# Mutating a minibinder for bacteriophage Gp15

The target is the bacteriophage Gp15 protein.

Target sequence: MLNVLLEDMPEEYEGYRIDPDFRTGILISMCLSDPELNELEQRLVAVNLLFTDKIPPPEQAMSGISWFMNANNHDNYDGVKQSEVILMDYGVDQWRIYAAFMAQYHIDLNKVNMHWFIFRGLLDNLSECSFTDVMQLRQKKIPSYLSAKEKEEFKRKQKIFQLGKTGKVKEDDFTESEKARIAEFLKYANIKK

Starting binder: MDKEKQKKLRKIQIEVLKNADEVSEESLETLQKFAEEYKDDEELSFLISILLKRIEKKKKKKK

The predicted pose of the binder on its target:
């Protein structure tokens, strides 16, 4: 576990060079949720976004993706079950995030290099703003104390900002035999390095 | 694949993920050349085919 107050932000995973820029994390997030890519395609693209020199063996590479995307947030006990709805999207919410960083941190995300862990720490700790309000609206159950008129307005706002529900991973483009063959070839490609 | 070609492929990969329908002609041409150059590398040829497929799908959706 990294203490961000005491240690430098990592530029490697288990000896393998990475591109730790926050844009890499955004792109991997977009890749892993891209409906036009199946799971194997998402994994291959994500691995090639993260690792800039040698690519580790497949199992280690996927551990690296998971480690990177978690952004040292293992101590963030949300205490809440995984949301049934998608709470944010870097495309849909781009201006809300950009404005929040400018207003709250005086950081122009279009003009800086920033480590993904630092970016995620700042993102996750934004004070109340339009971005955090929209995320709350997406997940919040309509409060029972609201009047009928207020409940209707709440539902209307939720409908405007909804992103959909958390989807299941699909494996629809390959048979079991093809998946096994692809995994074997990925293993070979990494070894030849 | 040497480091300069790896950097080029990485830049094209980023371009495709950001806006597949706005990928430059130079990037598309480079990607097509890589597809032929690395056709015997199953991992790289598969990655390149994914990127090419995404470019084609996005261009068709704009029509």

Every structure and binding change here is a computational prediction, not an observation.

## Design 1

Problem: How does arginine in place of the binder's Gln6 alter predicted recognition of the target?

Solution: Predicted recognition improves greatly. Gln6, in helix 1, only grazes the target's Thr52 and Asp53. The longer arginine hydrogen-bonds to the backbone of Asp53, probably anchoring the helix to that loop. This becomes the best design so far.

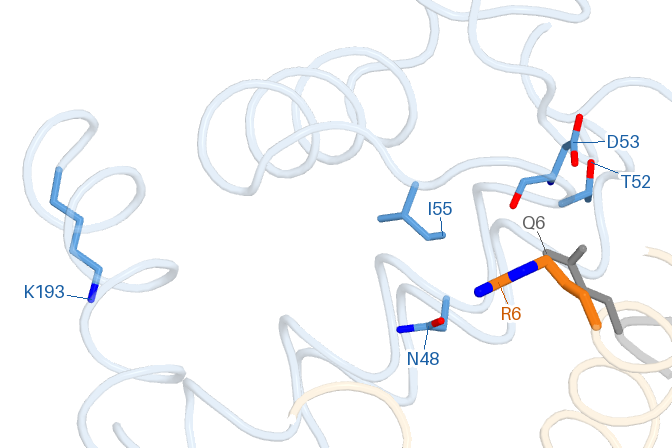
Arginine (orange) in place of Gln6 (gray), with target residues in blue, including Thr52 and Asp53. The close-ups each come from a single predicted structure, whose polar contacts are dashed; the text counts only contacts that most of the models share.

## Design 2

Problem: Is predicted binding enhanced by glycine in place of Gln13, in helix 1?

Solution: No, it is predicted to fall sharply. Gln13 hydrogen-bonds to the backbone of the target's Val45 and rests against Asn48 and Leu49. Glycine only brushes Asn48, and the binder's Leu17 and Leu47 also lose packing, which may explain the drop in this setting. Gln13 stays.

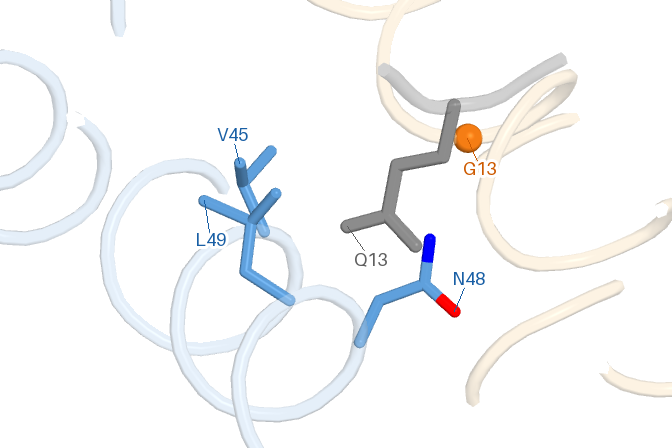
Glycine in place of Gln13, with target Val45, Asn48 and Leu49.

## Design 3

Problem: I'm considering arginine in place of Lys53 with tyrosine in place of Arg54. Is modelled binding better or worse than for the best design so far?

Solution: Neither; it is modelled as about the same. In helix 3, Arg53 keeps lysine's salt bridge to the target's Glu41 but loses that to Asp172. Tyr54 trades a salt bridge with Asp34 for a hydrogen bond and packing against Leu37, perhaps an even exchange. Neither is kept.

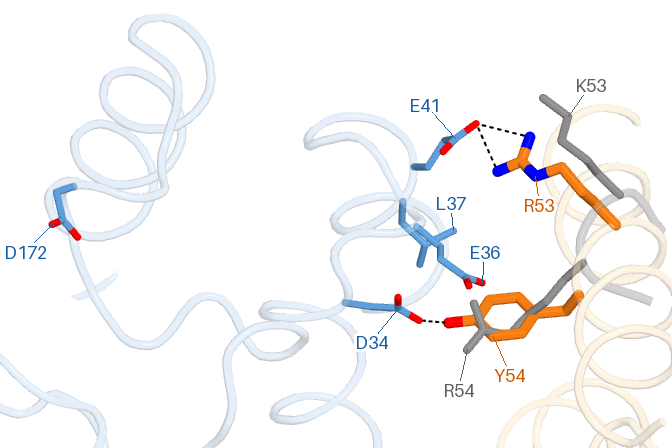
Arginine and tyrosine in place of Lys53 and Arg54, with target Asp34, Leu37, Glu41 and Asp172.

## Design 4

Problem: Thinking about glutamine in place of Glu42, in helix 3. Worth it?

Solution: Not for binding; little change is expected. Glutamine loses glutamate's hydrogen bond to the target's Ser177 and salt bridge with Arg181, suggesting that these contribute little. Glu42 stays.

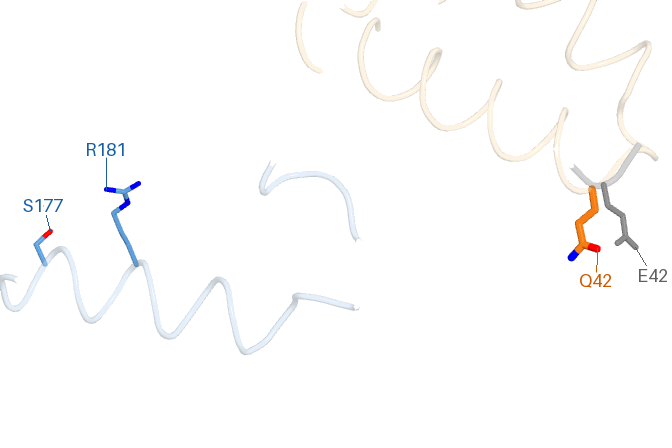
Glutamine in place of Glu42, with target Ser177 and Arg181.

## Design 5

Problem: Could you tell me whether arginine in place of Lys61 improves predicted affinity?

Solution: No, predicted affinity is steady. Lys61, at the end of helix 3, forms a salt bridge with the target's Glu36. Arginine makes no lasting contact, so that bridge seems dispensable. The mutation is dropped.

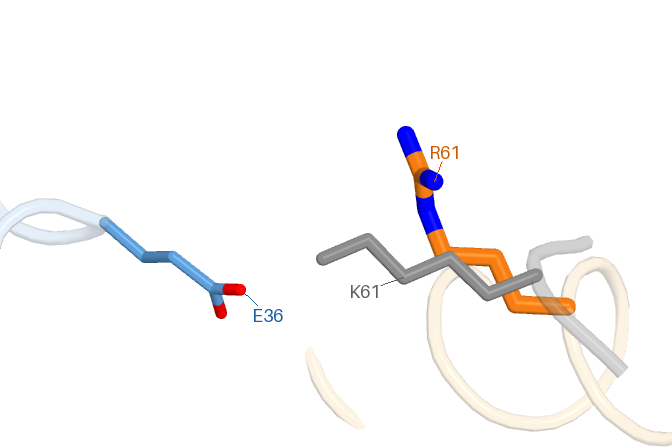
Arginine in place of Lys61, with target Glu36.

## Design 6

Problem: How does threonine in place of Arg54 alter modelled recognition?

Solution: Modelled recognition worsens greatly. The salt bridge to the target's Asp34 goes, and nothing replaces it. Tyrosine still reached Asp34 in design 3, so threonine is probably too short. Arg54 stays.

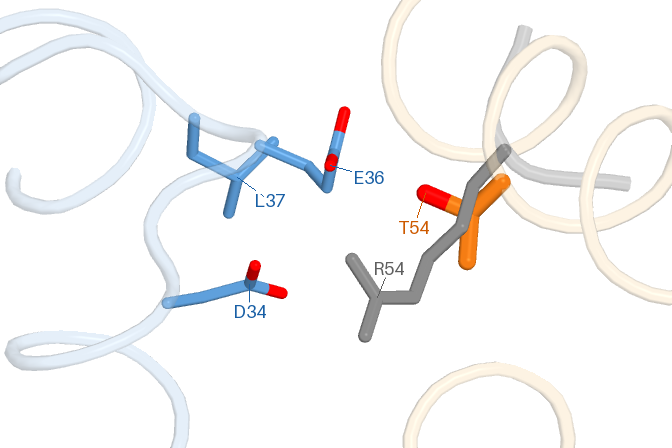
Threonine in place of Arg54, with target Asp34, Glu36 and Leu37.

## Design 7

Problem: Is predicted binding enhanced by arginine in place of both Gln13 and Lys61?

Solution: No, it is predicted to be greatly diminished, and the binder cannot be placed reliably. Arg61 alone was harmless, so suspicion falls on Arg13, possibly too bulky for glutamine's spot beside the target's Val45, Asn48 and Leu49. Both are discarded.

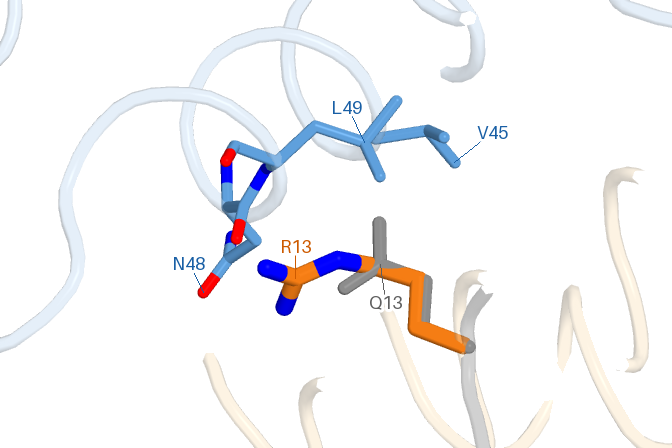
Arginine in place of Gln13, overlaid on the earlier pose, with target Val45, Asn48 and Leu49.

## Design 8

Problem: Should I order methionine in place of Leu17 with arginine in place of Lys53? Is predicted binding better or worse?

Solution: Better; predicted binding improves. Met17, in helix 1, keeps leucine's packing on the target's Val45 but leaves Leu49. Arg53 holds Glu41 but not Asp172, and the binder's Phe46 shifts from Phe174 and Ile182 to Glu41. These contacts don't clearly explain the gain, and neither mutation is tested alone. Both carry forward.

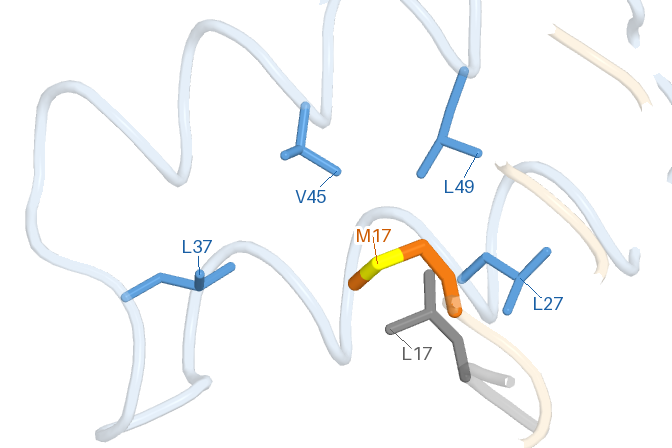
Methionine in place of Leu17, with target Leu27, Leu37, Val45 and Leu49.

## Design 9

Problem: What about glutamine in place of Glu43, in helix 3? Worth it?

Solution: Not for binding, which is expected to hold level. Glutamate skims the target's Leu44, while uncharged glutamine settles against it, apparently to little benefit. Glu43 stays.

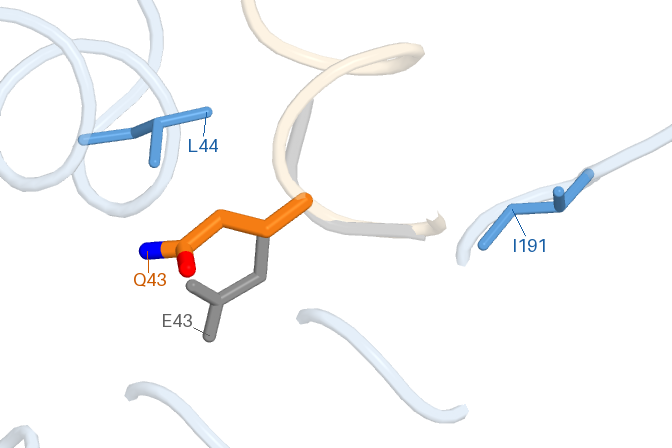
Glutamine in place of Glu43, with target Leu44 and Ile191.

## Design 10

Problem: I'd be obliged to know whether alanine in place of Ser45 improves computed affinity.

Solution: No, computed affinity is steady. Neither residue at this helix 3 position has a stable target contact. The binder's Lys61 loses its bridge to Glu36, again without evident cost. Ser45 stays.

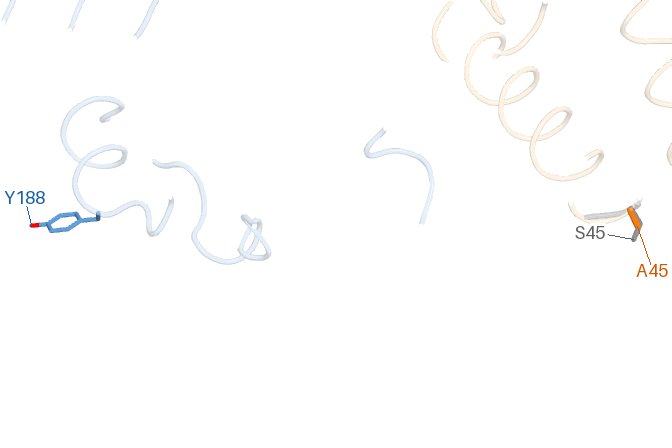
Alanine in place of Ser45, with target Tyr188.

## Design 11

Problem: How does glutamate in place of Lys61 alter predicted recognition?

Solution: Predicted recognition is essentially unchanged. A salt bridge to the target's Glu36 gives way to neighbouring negative charges, whose repulsion may be softened by water at the helix end. Lys61 stays.

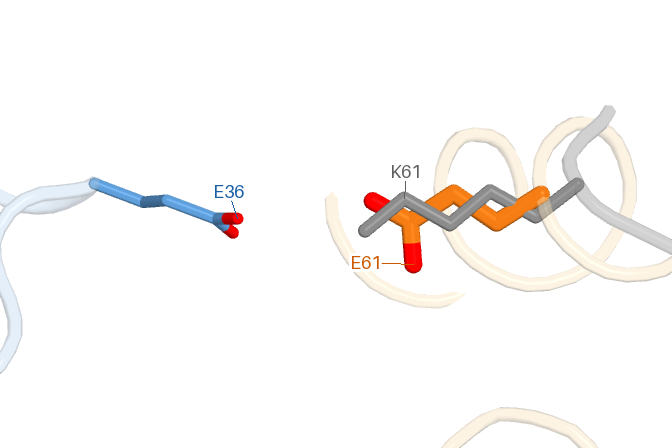
Glutamate in place of Lys61, with the old binder overlaid on the new pose beside target Glu36.

## Design 12

Problem: Is modelled binding enhanced by proline in place of Glu42?

Solution: No, modelled binding is essentially unaltered. Glu42 now has no persistent contact, and proline adds packing on the target's Ala189. Proline is probably tolerated because it sits near the start of the helix. It is not adopted.

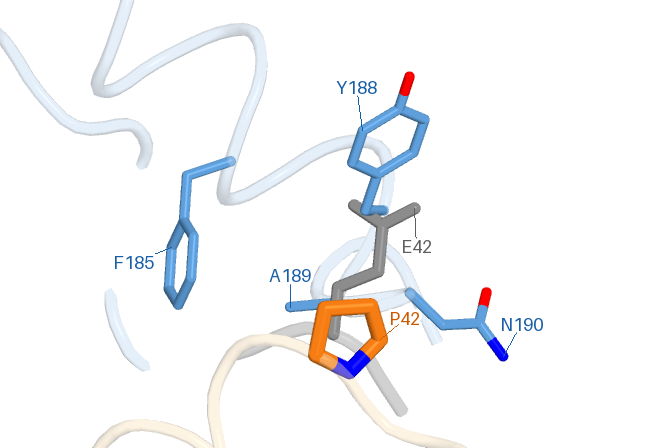
Proline in place of Glu42, with target Phe185, Tyr188, Ala189 and Asn190.

## Design 13

Problem: I'm weighing glycine in place of Gln13, now alongside Met17 and Arg53. Is predicted binding better or worse than for the best design so far?

Solution: Better; predicted binding rises, reversing design 2. The hydrogen bond to the target's Val45 goes, and glycine only grazes Asn48 and Leu49. This time, however, Arg6 gains packing on Asp53 and Ile55, and Met17 on Cys31. Removing the side chain may let helix 1 settle differently in this background. Gly13 is kept.

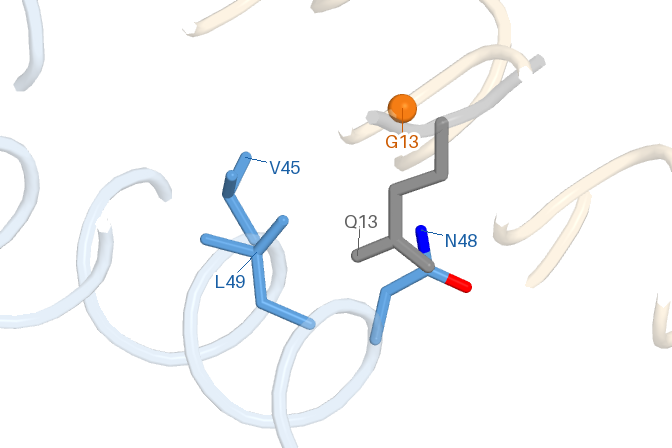
Glycine in place of Gln13, with target Val45, Asn48 and Leu49.

## Design 14

Problem: Thinking about lysine in place of Ile50, in helix 3. Worth it?

Solution: Probably not; binding is predicted to fall steeply, with no trustworthy pose. Ile50 lies against the target's Glu41 and Val45, and a charge probably suits this packing site poorly, despite the nearby acid. Ile50 stays.

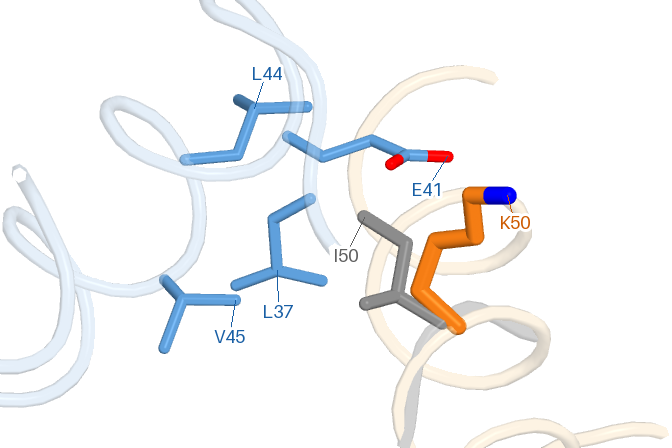
Lysine in place of Ile50, overlaid on the earlier pose, with target Leu37, Glu41, Leu44 and Val45.

## Design 15

Problem: Would you tell me whether methionine in place of Ser49 improves predicted affinity?

Solution: No, predicted affinity holds steady. Even the longer side chain finds no consistent target contact from this helix 3 position. Ser49 stays.

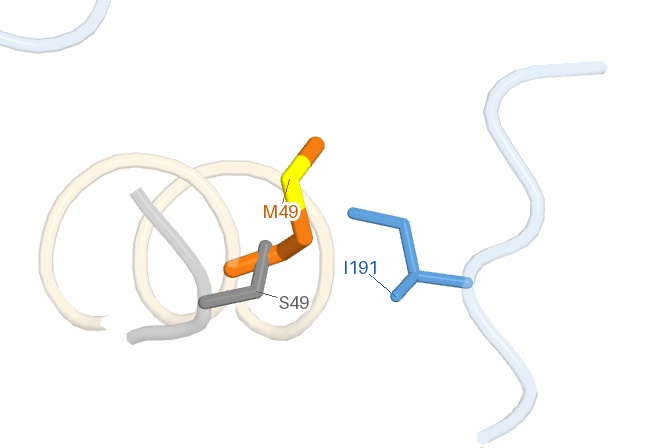
Methionine in place of Ser49, with target Ile191.

## Design 16

Problem: How does valine in place of Ile50 alter computed recognition?

Solution: Computed recognition hardly changes. Valine keeps the packing on the target's Glu41 but loses Val45, while the binder's Ile14 gains Leu27. Staying nonpolar seems to matter more than exact size. Ile50 is retained.

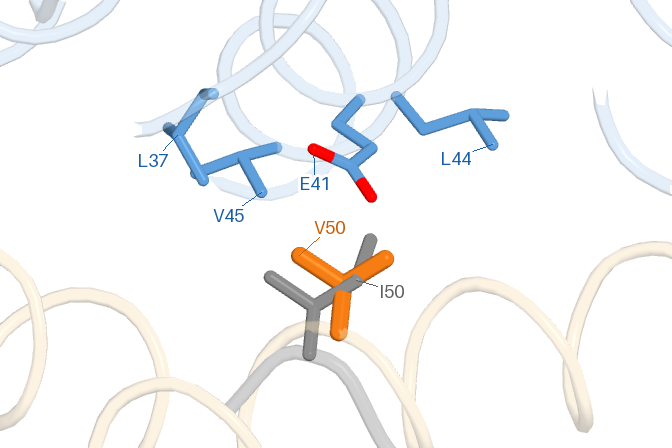
Valine in place of Ile50, with target Leu37, Glu41, Leu44 and Val45.

## Design 17

Problem: Is predicted binding enhanced by methionine in place of Arg6 with valine in place of Lys57?

Solution: No, it is predicted to drop sharply. Arg6 by now hydrogen-bonds to the target's Asn48 side chain and the backbones of Asn48, Phe51 and Asp53; methionine keeps only the packing on Ile55. In helix 3, both residues at 57 merely brush Glu36. Losing arginine is the likelier cause, though it is not isolated. Both mutations are dropped.

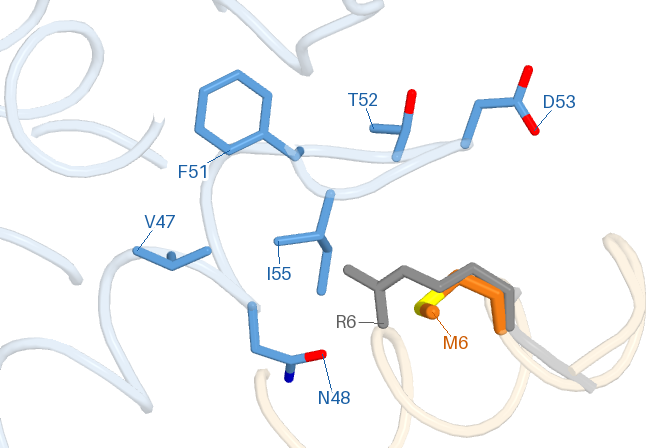
Methionine in place of Arg6, with target Asn48, Phe51, Asp53 and Ile55.

## Design 18

Problem: Should I order tyrosine in place of Arg10 with leucine in place of Lys61? Is modelled binding better or worse?

Solution: Much worse; modelled binding drops and the pose becomes uncertain. Arg10, in helix 1, forms a salt bridge with the target's Asp19, hydrogen-bonds to Leu49's backbone and packs against Thr52. Tyrosine cannot supply that charge. Position 61 tolerated other changes, which points to Tyr10 without proving it. Neither is kept.

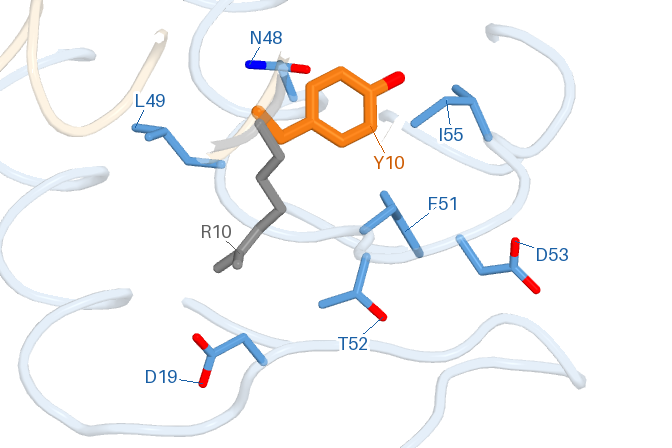
Tyrosine in place of Arg10, overlaid on the earlier pose, with target Asp19, Leu49 and Thr52.

## What the target wants

Design 13 is the best overall, carrying Arg6, Gly13, Met17 and Arg53. It is predicted to bind far better than the starting binder, with a confidently modelled interface.

Final binder: MDKEKRKKLRKIGIEVMKNADEVSEESLETLQKFAEEYKDDEELSFLISILLRRIEKKKKKKK

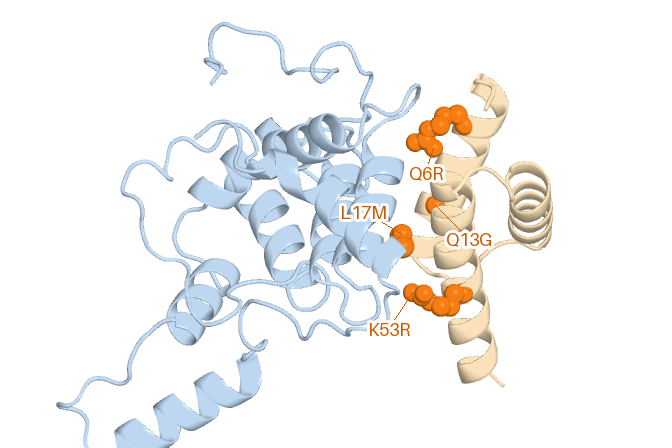
The final complex, with the target pale blue, the binder pale orange and the changed side chains as orange spheres.

In helix 1, the predictions favor arginine at 6 and 10, donating hydrogen bonds to the target's backbone between Asn48 and Asp53, with Arg10 also pairing with Asp19. Met17 supplies nonpolar packing on Cys31 and Val45. Glycine at 13 is favored only in the background containing Met17 and Arg53.

In helix 3, the predicted interface rests on nonpolar Phe46, Leu47 and Ile50 covering the target helix from Leu40 to Asn48. Beside them, the binder's Arg53 pairs with Glu41, and position 54 seems to need a long side chain that can bond to Asp34. Positions 42, 43, 45, 49 and 61 tolerate the changes tried singly.

The predictions argue against lysine at 50, threonine at 54 and, less certainly, arginine at 13 or giving up either Arg6 or Arg10.